# Questions at the Ribonuclease P protein surface

The surface at stake is a compact patch of the bacterial Ribonuclease P protein component, the protein partner of an RNA enzyme that matures transfer RNA. The patch runs from the end of a target helix, through a loop, into a neighboring strand, with further strand and loop residues at its edge. The binder is a minibinder of 80 residues that covers the patch with two helices. Everything here is computed, not measured: a model predicts the interfaces and scores them, and the binding verdicts rest on those scores.

Target sequence: MLASKYRLKKRMNFARCEIDGRLIQSRSFGVEIYDRKDKDNSRFGFIISTRISKKAVVRNKIKRTISDYIRININMIKNGLDVVFLIKPAILKLNKEQIENEIYEIIIKNLQK

Starting binder sequence: SQEERDEIYNEIKRIRRRIRALVEANPGMSAEEKAGLLAILVKIIRKVRSMVMSDAPIDEIREVKRELRDLLREYERLNQ

Modelled complex:
Amino acid sequence: MLASKYRLKKRMNFARCEIDGRLIQSRSFGVEIYDRKDKDNSRFGFIISTRISKKAVVRNKIKRTISDYIRININMIKNGLDVVFLIKPAILKLNKEQIENEIYEIIIKNLQK
Amino acid sequence: SQEERDEIYNEIKRIRRRIRALVEANPGMSAEEKAGLLAILVKIIRKVRSMVMSDAPIDEIREVKRELRDLLREYERLNQ
């Protein structure tokens, strides 16, 4: 579970990522990245529509898979970013390792120090 | 490709930010006129995001970029 200081909060911060952030897409999700240009912790948010699954247990598992991988790798991620994961239906066809490989590629290409 | 669509969308966002700056600096527009235009630009971003996320034809996305670039040039002329 991702510590509170790394969780993106407030609708306005999600909106800022949507409107002013940079979109990068992979198979399982899109990622919108807003560079705050400050020294504070990067913060991560998740948008998981009920259209992906109406079952909360499924949506929570997706969130946990992504957030746990970020937690383990937080030290390689630069500070000052707001990052929103926009979950796509294709994620349901992937196993944990495949999802983690997609996150790794996002990190090294876009988020690493 | 998806990467090309994503990049055009990101360019559209950059153009929108430039238009916003020029509009906010324009003394010839009322606060209501500025707010109305800025709201329209946000709606355009959301529409293009939907297009990019749903594999809309890249030429449709390019057309939005051209329209916004033309609008940017108009506001640049007005601020000179």

What does the patch offer? Target Glu18, Asp20 and Glu32 are acidic, target Ile19, Leu23 and Leu86 are greasy, and target Gln25 is polar. On the starting binder, helix 1 brings Gln2, Asp6, Tyr9, Asn10, Lys13, Arg16 and Arg17 to this surface. Helix 2 brings Val42, Ile45, Arg46, Arg49, Val52 and Met53. Each variant below is compared with the baseline, the best design so far.

## 1. Leucine in place of Lys13

Real talk, is leucine in place of Lys13 bad news for predicted binding?

Result: Yes, predicted binding suffers badly, and the baseline stands. Lys13, on helix 1, hydrogen-bonds to the backbone of target Glu18 and Gly21, lies against target Ile19 and forms a salt bridge with target Glu32. Leu13 keeps none of this and rests on target Arg22 instead. The likely reason is that leucine has neither the charge nor the hydrogen-bonding group that this acidic neighborhood can use.

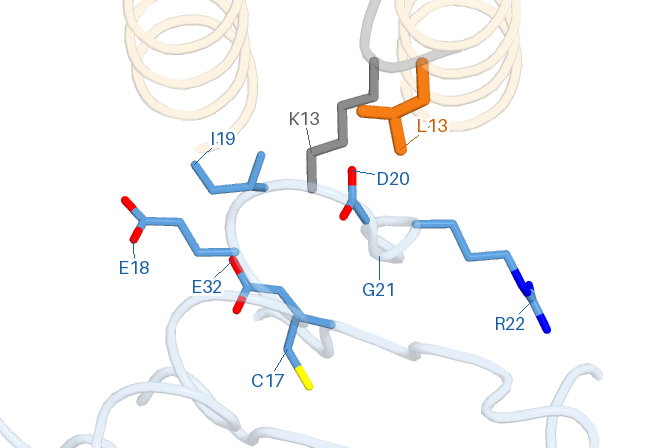
Close-up of leucine in place of Lys13, with the old side chain gray, the new one orange and target residues including Glu18, Ile19, Gly21 and Glu32 blue. Only one of the repeated predictions is pictured each time, with dashes for its possible hydrogen bonds; the description keeps to bonds found in a majority of the models.

## 2. Asparagine in place of Asp6

In terms of predicted binding, is the variant with asparagine in place of Asp6 an improvement or a regression over the baseline?

Result: A regression, so Asp6 stays. In the baseline, this helix 1 residue hydrogen-bonds to both the backbone and the side chain of target Gln25 and also lies against it. Asn6 keeps only the side-chain hydrogen bond. Asparagine is nearly the same size but has no negative charge, which may be why it holds Gln25 less fully.

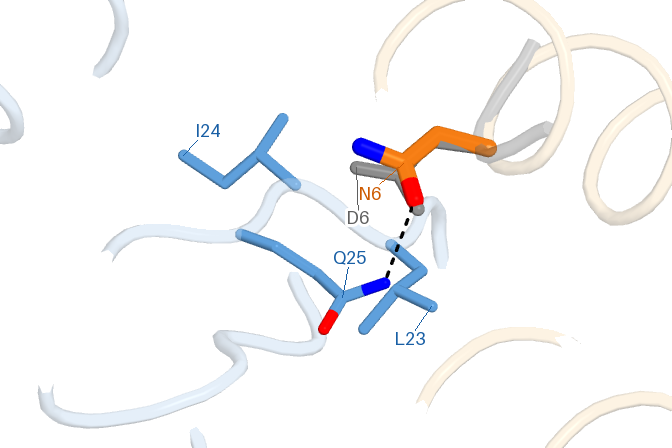
Close-up of asparagine in place of Asp6, with target Leu23, Ile24 and Gln25.

## 3. Glycine in place of Tyr9

Give me a call on glycine in place of Tyr9: keep, cut, or indifferent?

Result: Cut; predicted binding worsens, and the baseline is unchanged. Tyr9 sits on helix 1 with its ring against target Leu23. Gly9 leaves only a trace of that contact, and nearby Asp6 and Arg17 each lose a hydrogen bond to the target. The plain inference is that glycine, having no side chain, leaves Leu23 poorly covered.

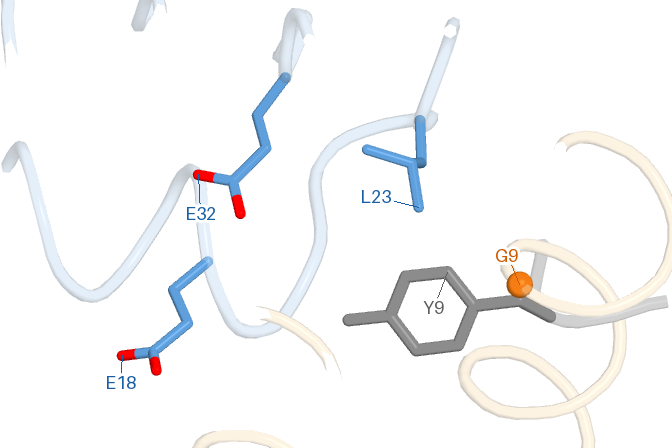
Close-up of glycine in place of Tyr9, with target Glu18, Leu23 and Glu32.

## 4. Valine in place of Asp6

Does the variant with valine in place of Asp6 retain, exceed, or fall short of the predicted binding of the baseline?

Result: It falls short, and Asp6 stays. Val6 touches target Leu23 as well as Gln25, but both of Asp6's hydrogen bonds to Gln25 are gone. Valine cannot form side-chain hydrogen bonds, so the added greasy contact probably does not make up for the lost polar ones. This agrees with the asparagine variant, which also gives up part of the hold on Gln25.

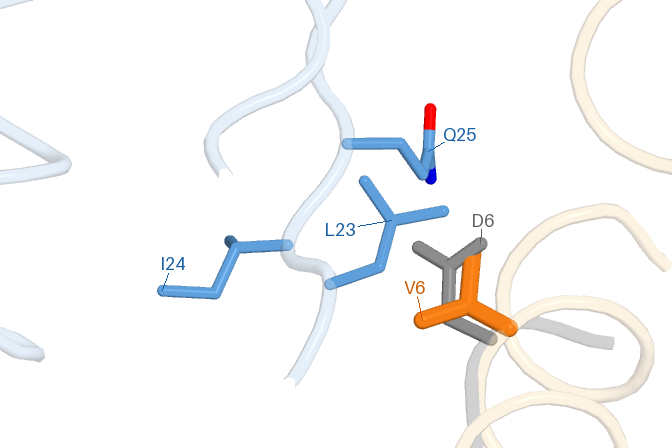
Close-up of valine in place of Asp6, with target Leu23, Ile24 and Gln25.

## 5. Arginine in place of Val52

Could you possibly give me your verdict on arginine in place of Val52: a help, a hindrance, or neither for predicted binding?

Result: A hindrance, and a large one; the baseline holds. Val52 is on helix 2, where its backbone hydrogen-bonds to target Gln25. With Arg52 the model cannot place the binder reliably, so no new contacts can be read. A long, charged side chain in place of a small, greasy one may simply not fit here.

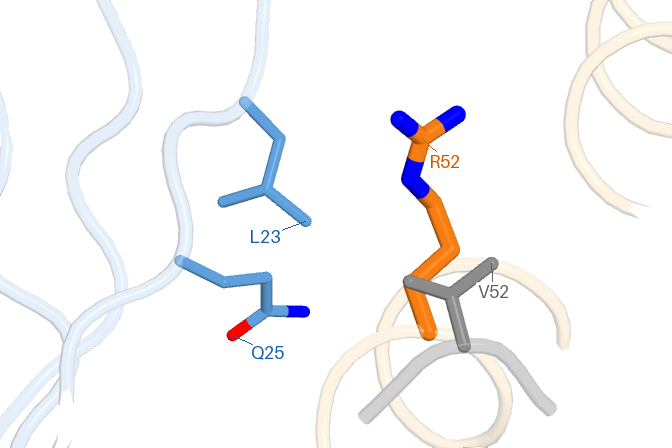
Close-up of arginine in place of Val52, with target Leu23 and Gln25.

## 6. Glutamate in place of Ile45

Real talk, is glutamate in place of Ile45 bad news for predicted binding?

Result: Yes, very bad news, and Ile45 stays. This helix 2 residue rests against target Ile19, one greasy side chain on another. With Glu45 the predicted placement is too uncertain to interpret. The probable trouble is a negative charge where the target presents a greasy residue.

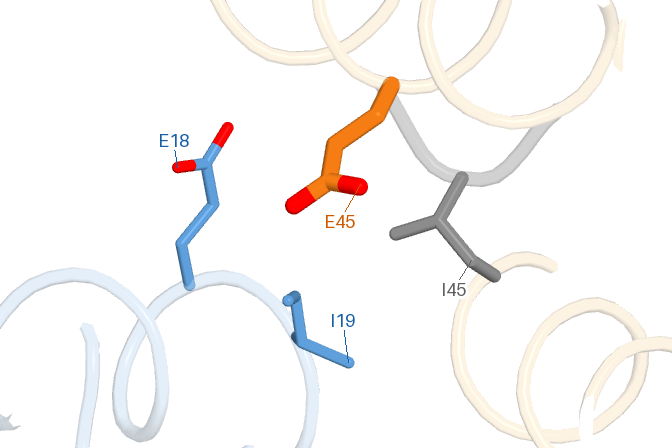
Close-up of glutamate in place of Ile45, with target Glu18 and Ile19.

## 7. Methionine in place of Gln2

In terms of predicted binding, is the variant with methionine in place of Gln2 an improvement or a regression over the baseline?

Result: An improvement, and Met2 is carried forward in the new baseline. Gln2, near the start of helix 1, lies against target Gln25. Met2 keeps that contact and reaches target Ser26 too, while Asp6 now also touches target Leu23. Methionine's long, flexible, greasy side chain may cover this edge of the patch better.

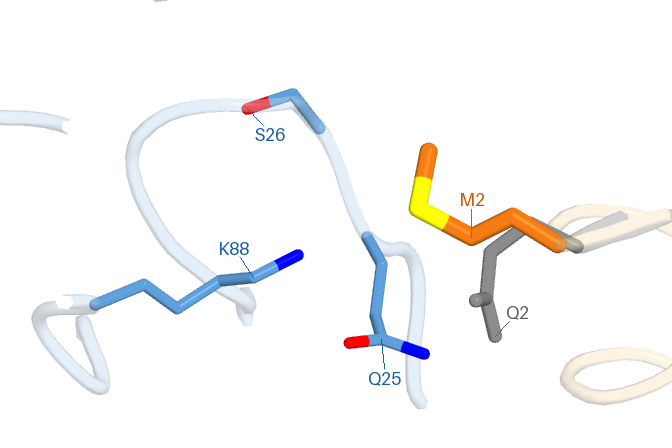
Close-up of methionine in place of Gln2, with target Gln25, Ser26 and Lys88.

## 8. Arginine in place of Lys13

Give me a call on arginine in place of Lys13: keep, cut, or indifferent?

Result: Cut; predicted binding worsens greatly, and the baseline keeps Lys13. Arg13 still hydrogen-bonds to the backbone of target Glu18 and Gly21, adds Ile19, and spreads over Asp20 and Gly21. It loses the salt bridge with Glu32, and Asp6 loses its side-chain hydrogen bond to Gln25. These contacts do not clearly account for so large a drop. Arginine's greater bulk is one possible cause, since the positive charge itself is unchanged.

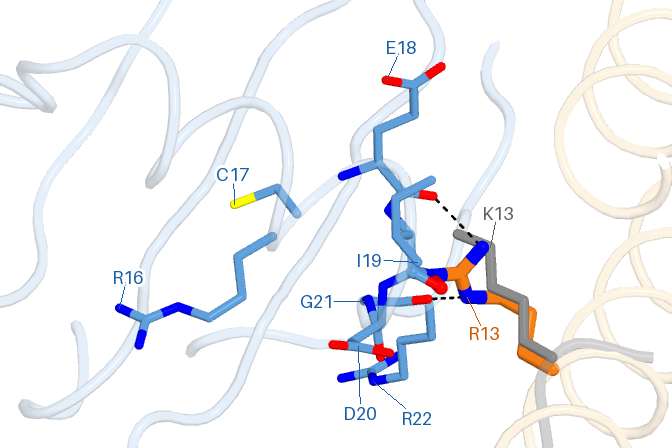
Close-up of arginine in place of Lys13, with target residues including Glu18, Ile19, Asp20 and Gly21.

## 9. Histidine in place of Met53

Does the variant with histidine in place of Met53 retain, exceed, or fall short of the predicted binding of the baseline?

Result: It falls far short, and Met53 remains. In the current baseline, this helix 2 residue lies among target Leu23, Gln25, Leu86 and Lys88. His53 leaves the model without a dependable placement, so its contacts are unknown. Histidine is more polar than methionine, which may suit the two leucines poorly.

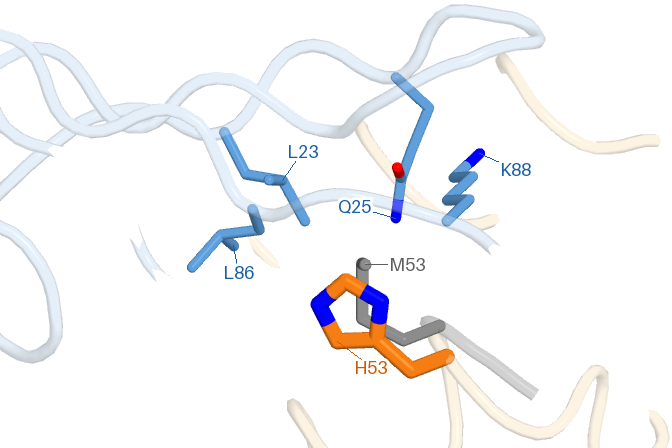
Close-up of histidine in place of Met53, with target Leu23, Gln25, Leu86 and Lys88.

## 10. Tyrosine in place of Met2

Could you possibly give me your verdict on tyrosine in place of Met2: a help, a hindrance, or neither for predicted binding?

Result: Neither, really; the prediction is about level, and the baseline keeps Met2. Tyr2 holds Met2's contacts with target Gln25 and Ser26 and extends to Arg27. That extra reach brings no clear predicted gain. Perhaps either side chain is large enough to cover this edge.

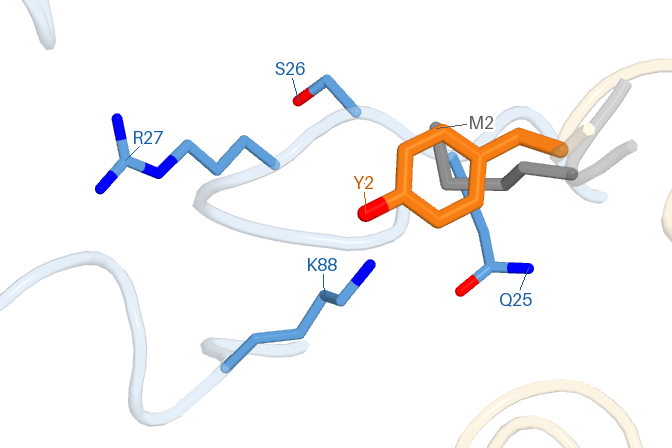
Close-up of tyrosine in place of Met2, with target Gln25, Ser26, Arg27 and Lys88.

## 11. Glutamate in place of Ala31

Real talk, is glutamate in place of Ala31 bad news for predicted binding?

Result: No, it's neutral news: predicted binding is about the same, and Ala31 stays in the baseline. This helix 2 position has no lasting contact with the target, either as alanine or as glutamate. Even a change from small to charged probably matters little where the side chain does not meet the target.

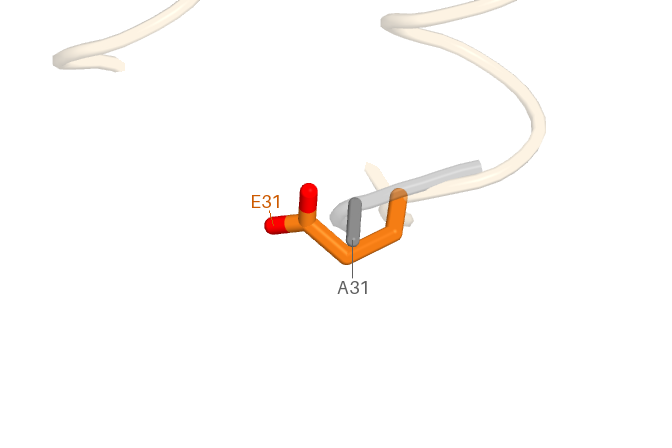
Close-up of glutamate in place of Ala31, where no target residue is close enough to be drawn.

## 12. Proline in place of Val52

In terms of predicted binding, is the variant with proline in place of Val52 an improvement or a regression over the baseline?

Result: A regression, and a steep one; Val52 stays. In the current baseline, Val52 makes only light contact with target Leu23 and Gln25. With Pro52 the placement is again unreliable. Since the direct contact is so slight, the likelier problem is the helix itself, because proline fits poorly in the middle of one.

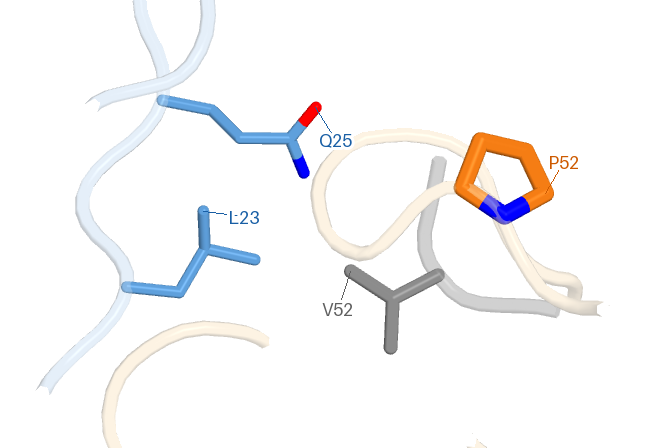
Close-up of proline in place of Val52, laid onto the earlier design's pose, with target Leu23 and Gln25.

## 13. Lysine in place of Arg16

Give me a call on lysine in place of Arg16: keep, cut, or indifferent?

Result: Cut; predicted binding worsens, and Arg16 stays. On helix 1, Arg16 covers target Ile19 and forms a salt bridge with target Asp20. Lys16 keeps the salt bridge and gains a hydrogen bond to the backbone of Ile19, but no longer lies against that residue's side chain. Lysine has the same charge but is less bulky, so poorer cover over Ile19 may be the cost.

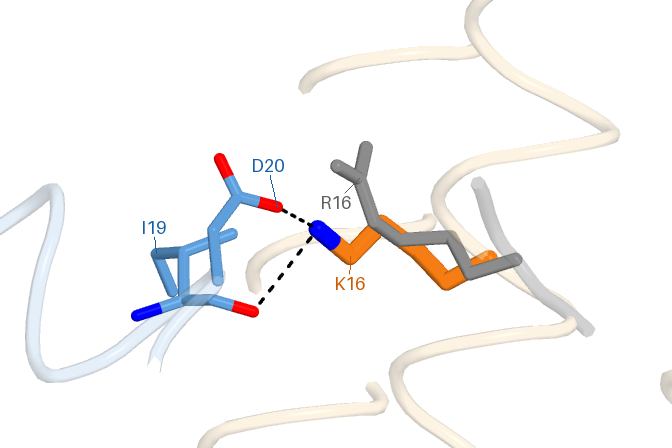
Close-up of lysine in place of Arg16, with target Ile19 and Asp20.

## 14. Tryptophan in place of Arg16

Does the variant with tryptophan in place of Arg16 retain, exceed, or fall short of the predicted binding of the baseline?

Result: It falls far short, and the baseline is unchanged. Trp16 does lie against target Ile19, but the salt bridge with Asp20 is gone, and Ile45 loses its own contact with Ile19. Tryptophan is large but uncharged, so it probably cannot replace what arginine offers Asp20. Beside the lysine variant, this suggests that both bulk and positive charge count here.

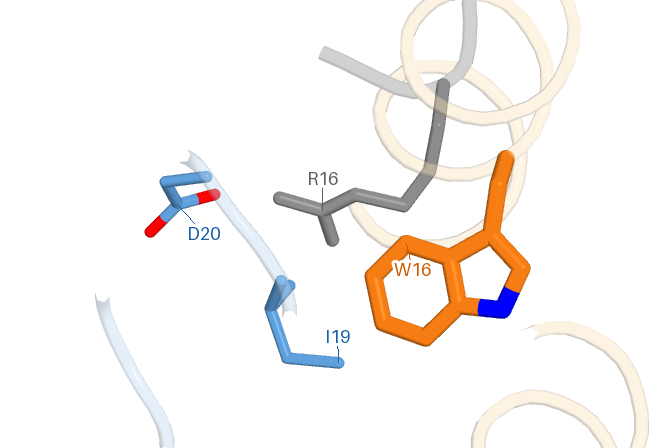
Close-up of tryptophan in place of Arg16, with target Ile19 and Asp20.

## 15. Lysine in place of Arg49

Could you possibly give me your verdict on lysine in place of Arg49: a help, a hindrance, or neither for predicted binding?

Result: A help; Lys49 joins Met2 in the new baseline. Arg49, on helix 2, forms salt bridges with target Glu18 and Glu32 and lies against Glu18 and Leu86. Lys49 keeps both salt bridges and the contact with Glu18 but gives up Leu86. Lys13 also loses its salt bridge with Glu32, while Arg46 newly touches Ile19. The preserved charge fits the acidic surroundings, but the contacts do not explain why lysine scores better than arginine.

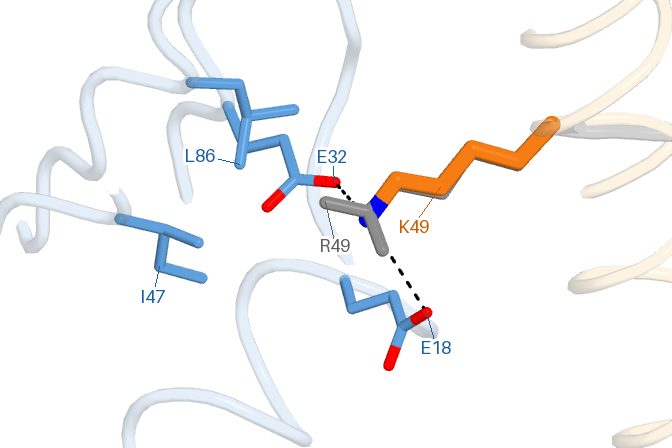
Close-up of lysine in place of Arg49, with target Glu18, Glu32, Ile47 and Leu86.

## 16. Aspartate in place of Met53

Real talk, is aspartate in place of Met53 bad news for predicted binding?

Result: Yes, predicted binding suffers heavily, and Met53 stays. In the current baseline, Met53 lies against target Leu86. Asp53 gives no placement firm enough to read. A short, negatively charged side chain is probably a poor partner for a leucine.

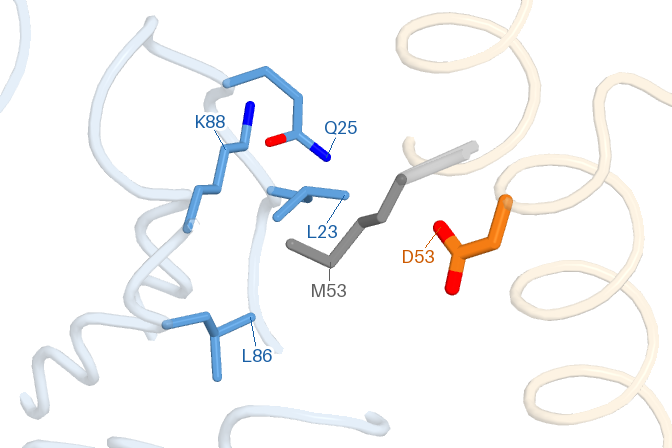
Close-up of aspartate in place of Met53, with target Leu23, Gln25, Leu86 and Lys88.

## 17. Asparagine in place of Met53

In terms of predicted binding, is the variant with asparagine in place of Met53 an improvement or a regression over the baseline?

Result: A regression, again a large one, and the baseline holds. Asn53 carries no charge, yet the model still finds no reliable placement. Negative charge therefore cannot be the whole problem at this position. Polarity, shared by histidine, aspartate and asparagine, is the simpler suspect beside Leu86.

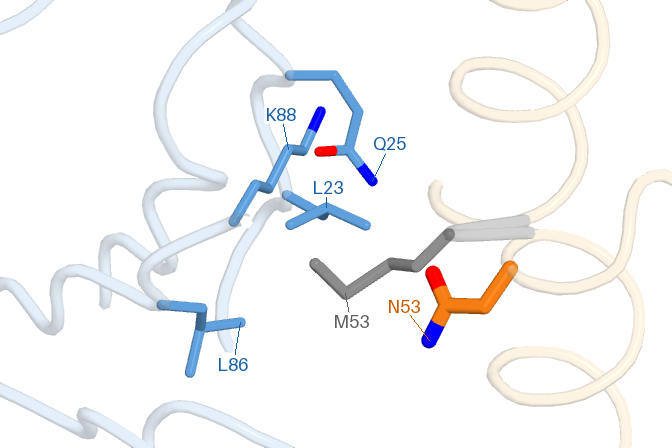
Close-up of asparagine in place of Met53, with target Leu23, Gln25, Leu86 and Lys88.

## 18. Methionine in place of Val42

Give me a call on methionine in place of Val42: keep, cut, or indifferent?

Result: Cut; predicted binding worsens, and Val42 stays. This helix 2 residue rests on target Ile19, and Met42 does too. Around it, however, Lys13 and Ile45 lose their contacts with Ile19, and Arg46 no longer lies against Glu18. The longer side chain may crowd its neighbors.

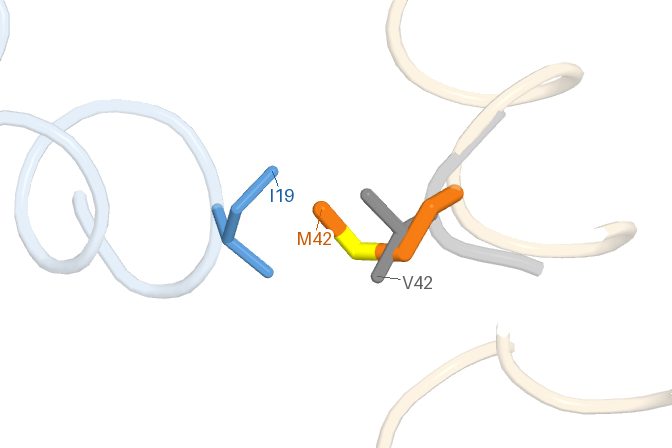
Close-up of methionine in place of Val42, with target Ile19.

## Which design comes out best?

The best design is the starting binder with two swaps, methionine in place of Gln2 and lysine in place of Arg49. Its predicted binding is far better than the start's, and its interface is predicted with confidence. Whether it binds in reality is unknown.

Final binder sequence: SMEERDEIYNEIKRIRRRIRALVEANPGMSAEEKAGLLAILVKIIRKVKSMVMSDAPIDEIREVKRELRDLLREYERLNQ

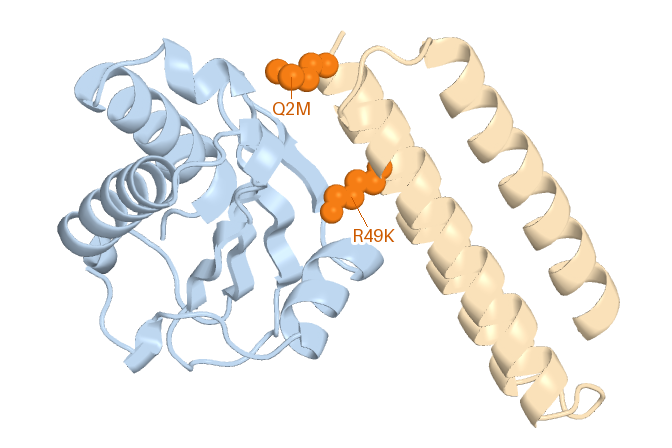
The whole final complex, with the target pale blue, the binder pale orange and the side chains that differ from the start shown as orange spheres.

## What does this target want from a binder?

The predictions favor positive charge facing the acidic residues, with the exact side chain chosen position by position. Lysine is favored at 13, where both leucine and arginine do much worse. Arginine is favored at 16, where lysine loses cover over target Ile19 and tryptophan loses the salt bridge with Asp20. At 49 lysine is favored over arginine, for reasons the contacts leave open.

At target Gln25, the predictions favor aspartate at binder position 6 over asparagine or valine. Nearby, position 2 does better with methionine than with glutamine, and tyrosine does about as well as methionine.

The greasy spots want greasy cover. Tyr9 suits target Leu23, at least compared with glycine. Ile45 and Val42 suit Ile19, where a negative charge at 45 or a longer side chain at 42 is predicted to hurt. Met53 is favored over all three polar replacements tried. At 52, valine is best kept: arginine and proline both fare much worse, perhaps for different reasons. Position 31, away from the target, appears free to vary, though only glutamate was tried there.

The main things to avoid, then, are polar side chains at 53, a negative charge at 45, proline at 52, and the assumption that lysine and arginine are interchangeable.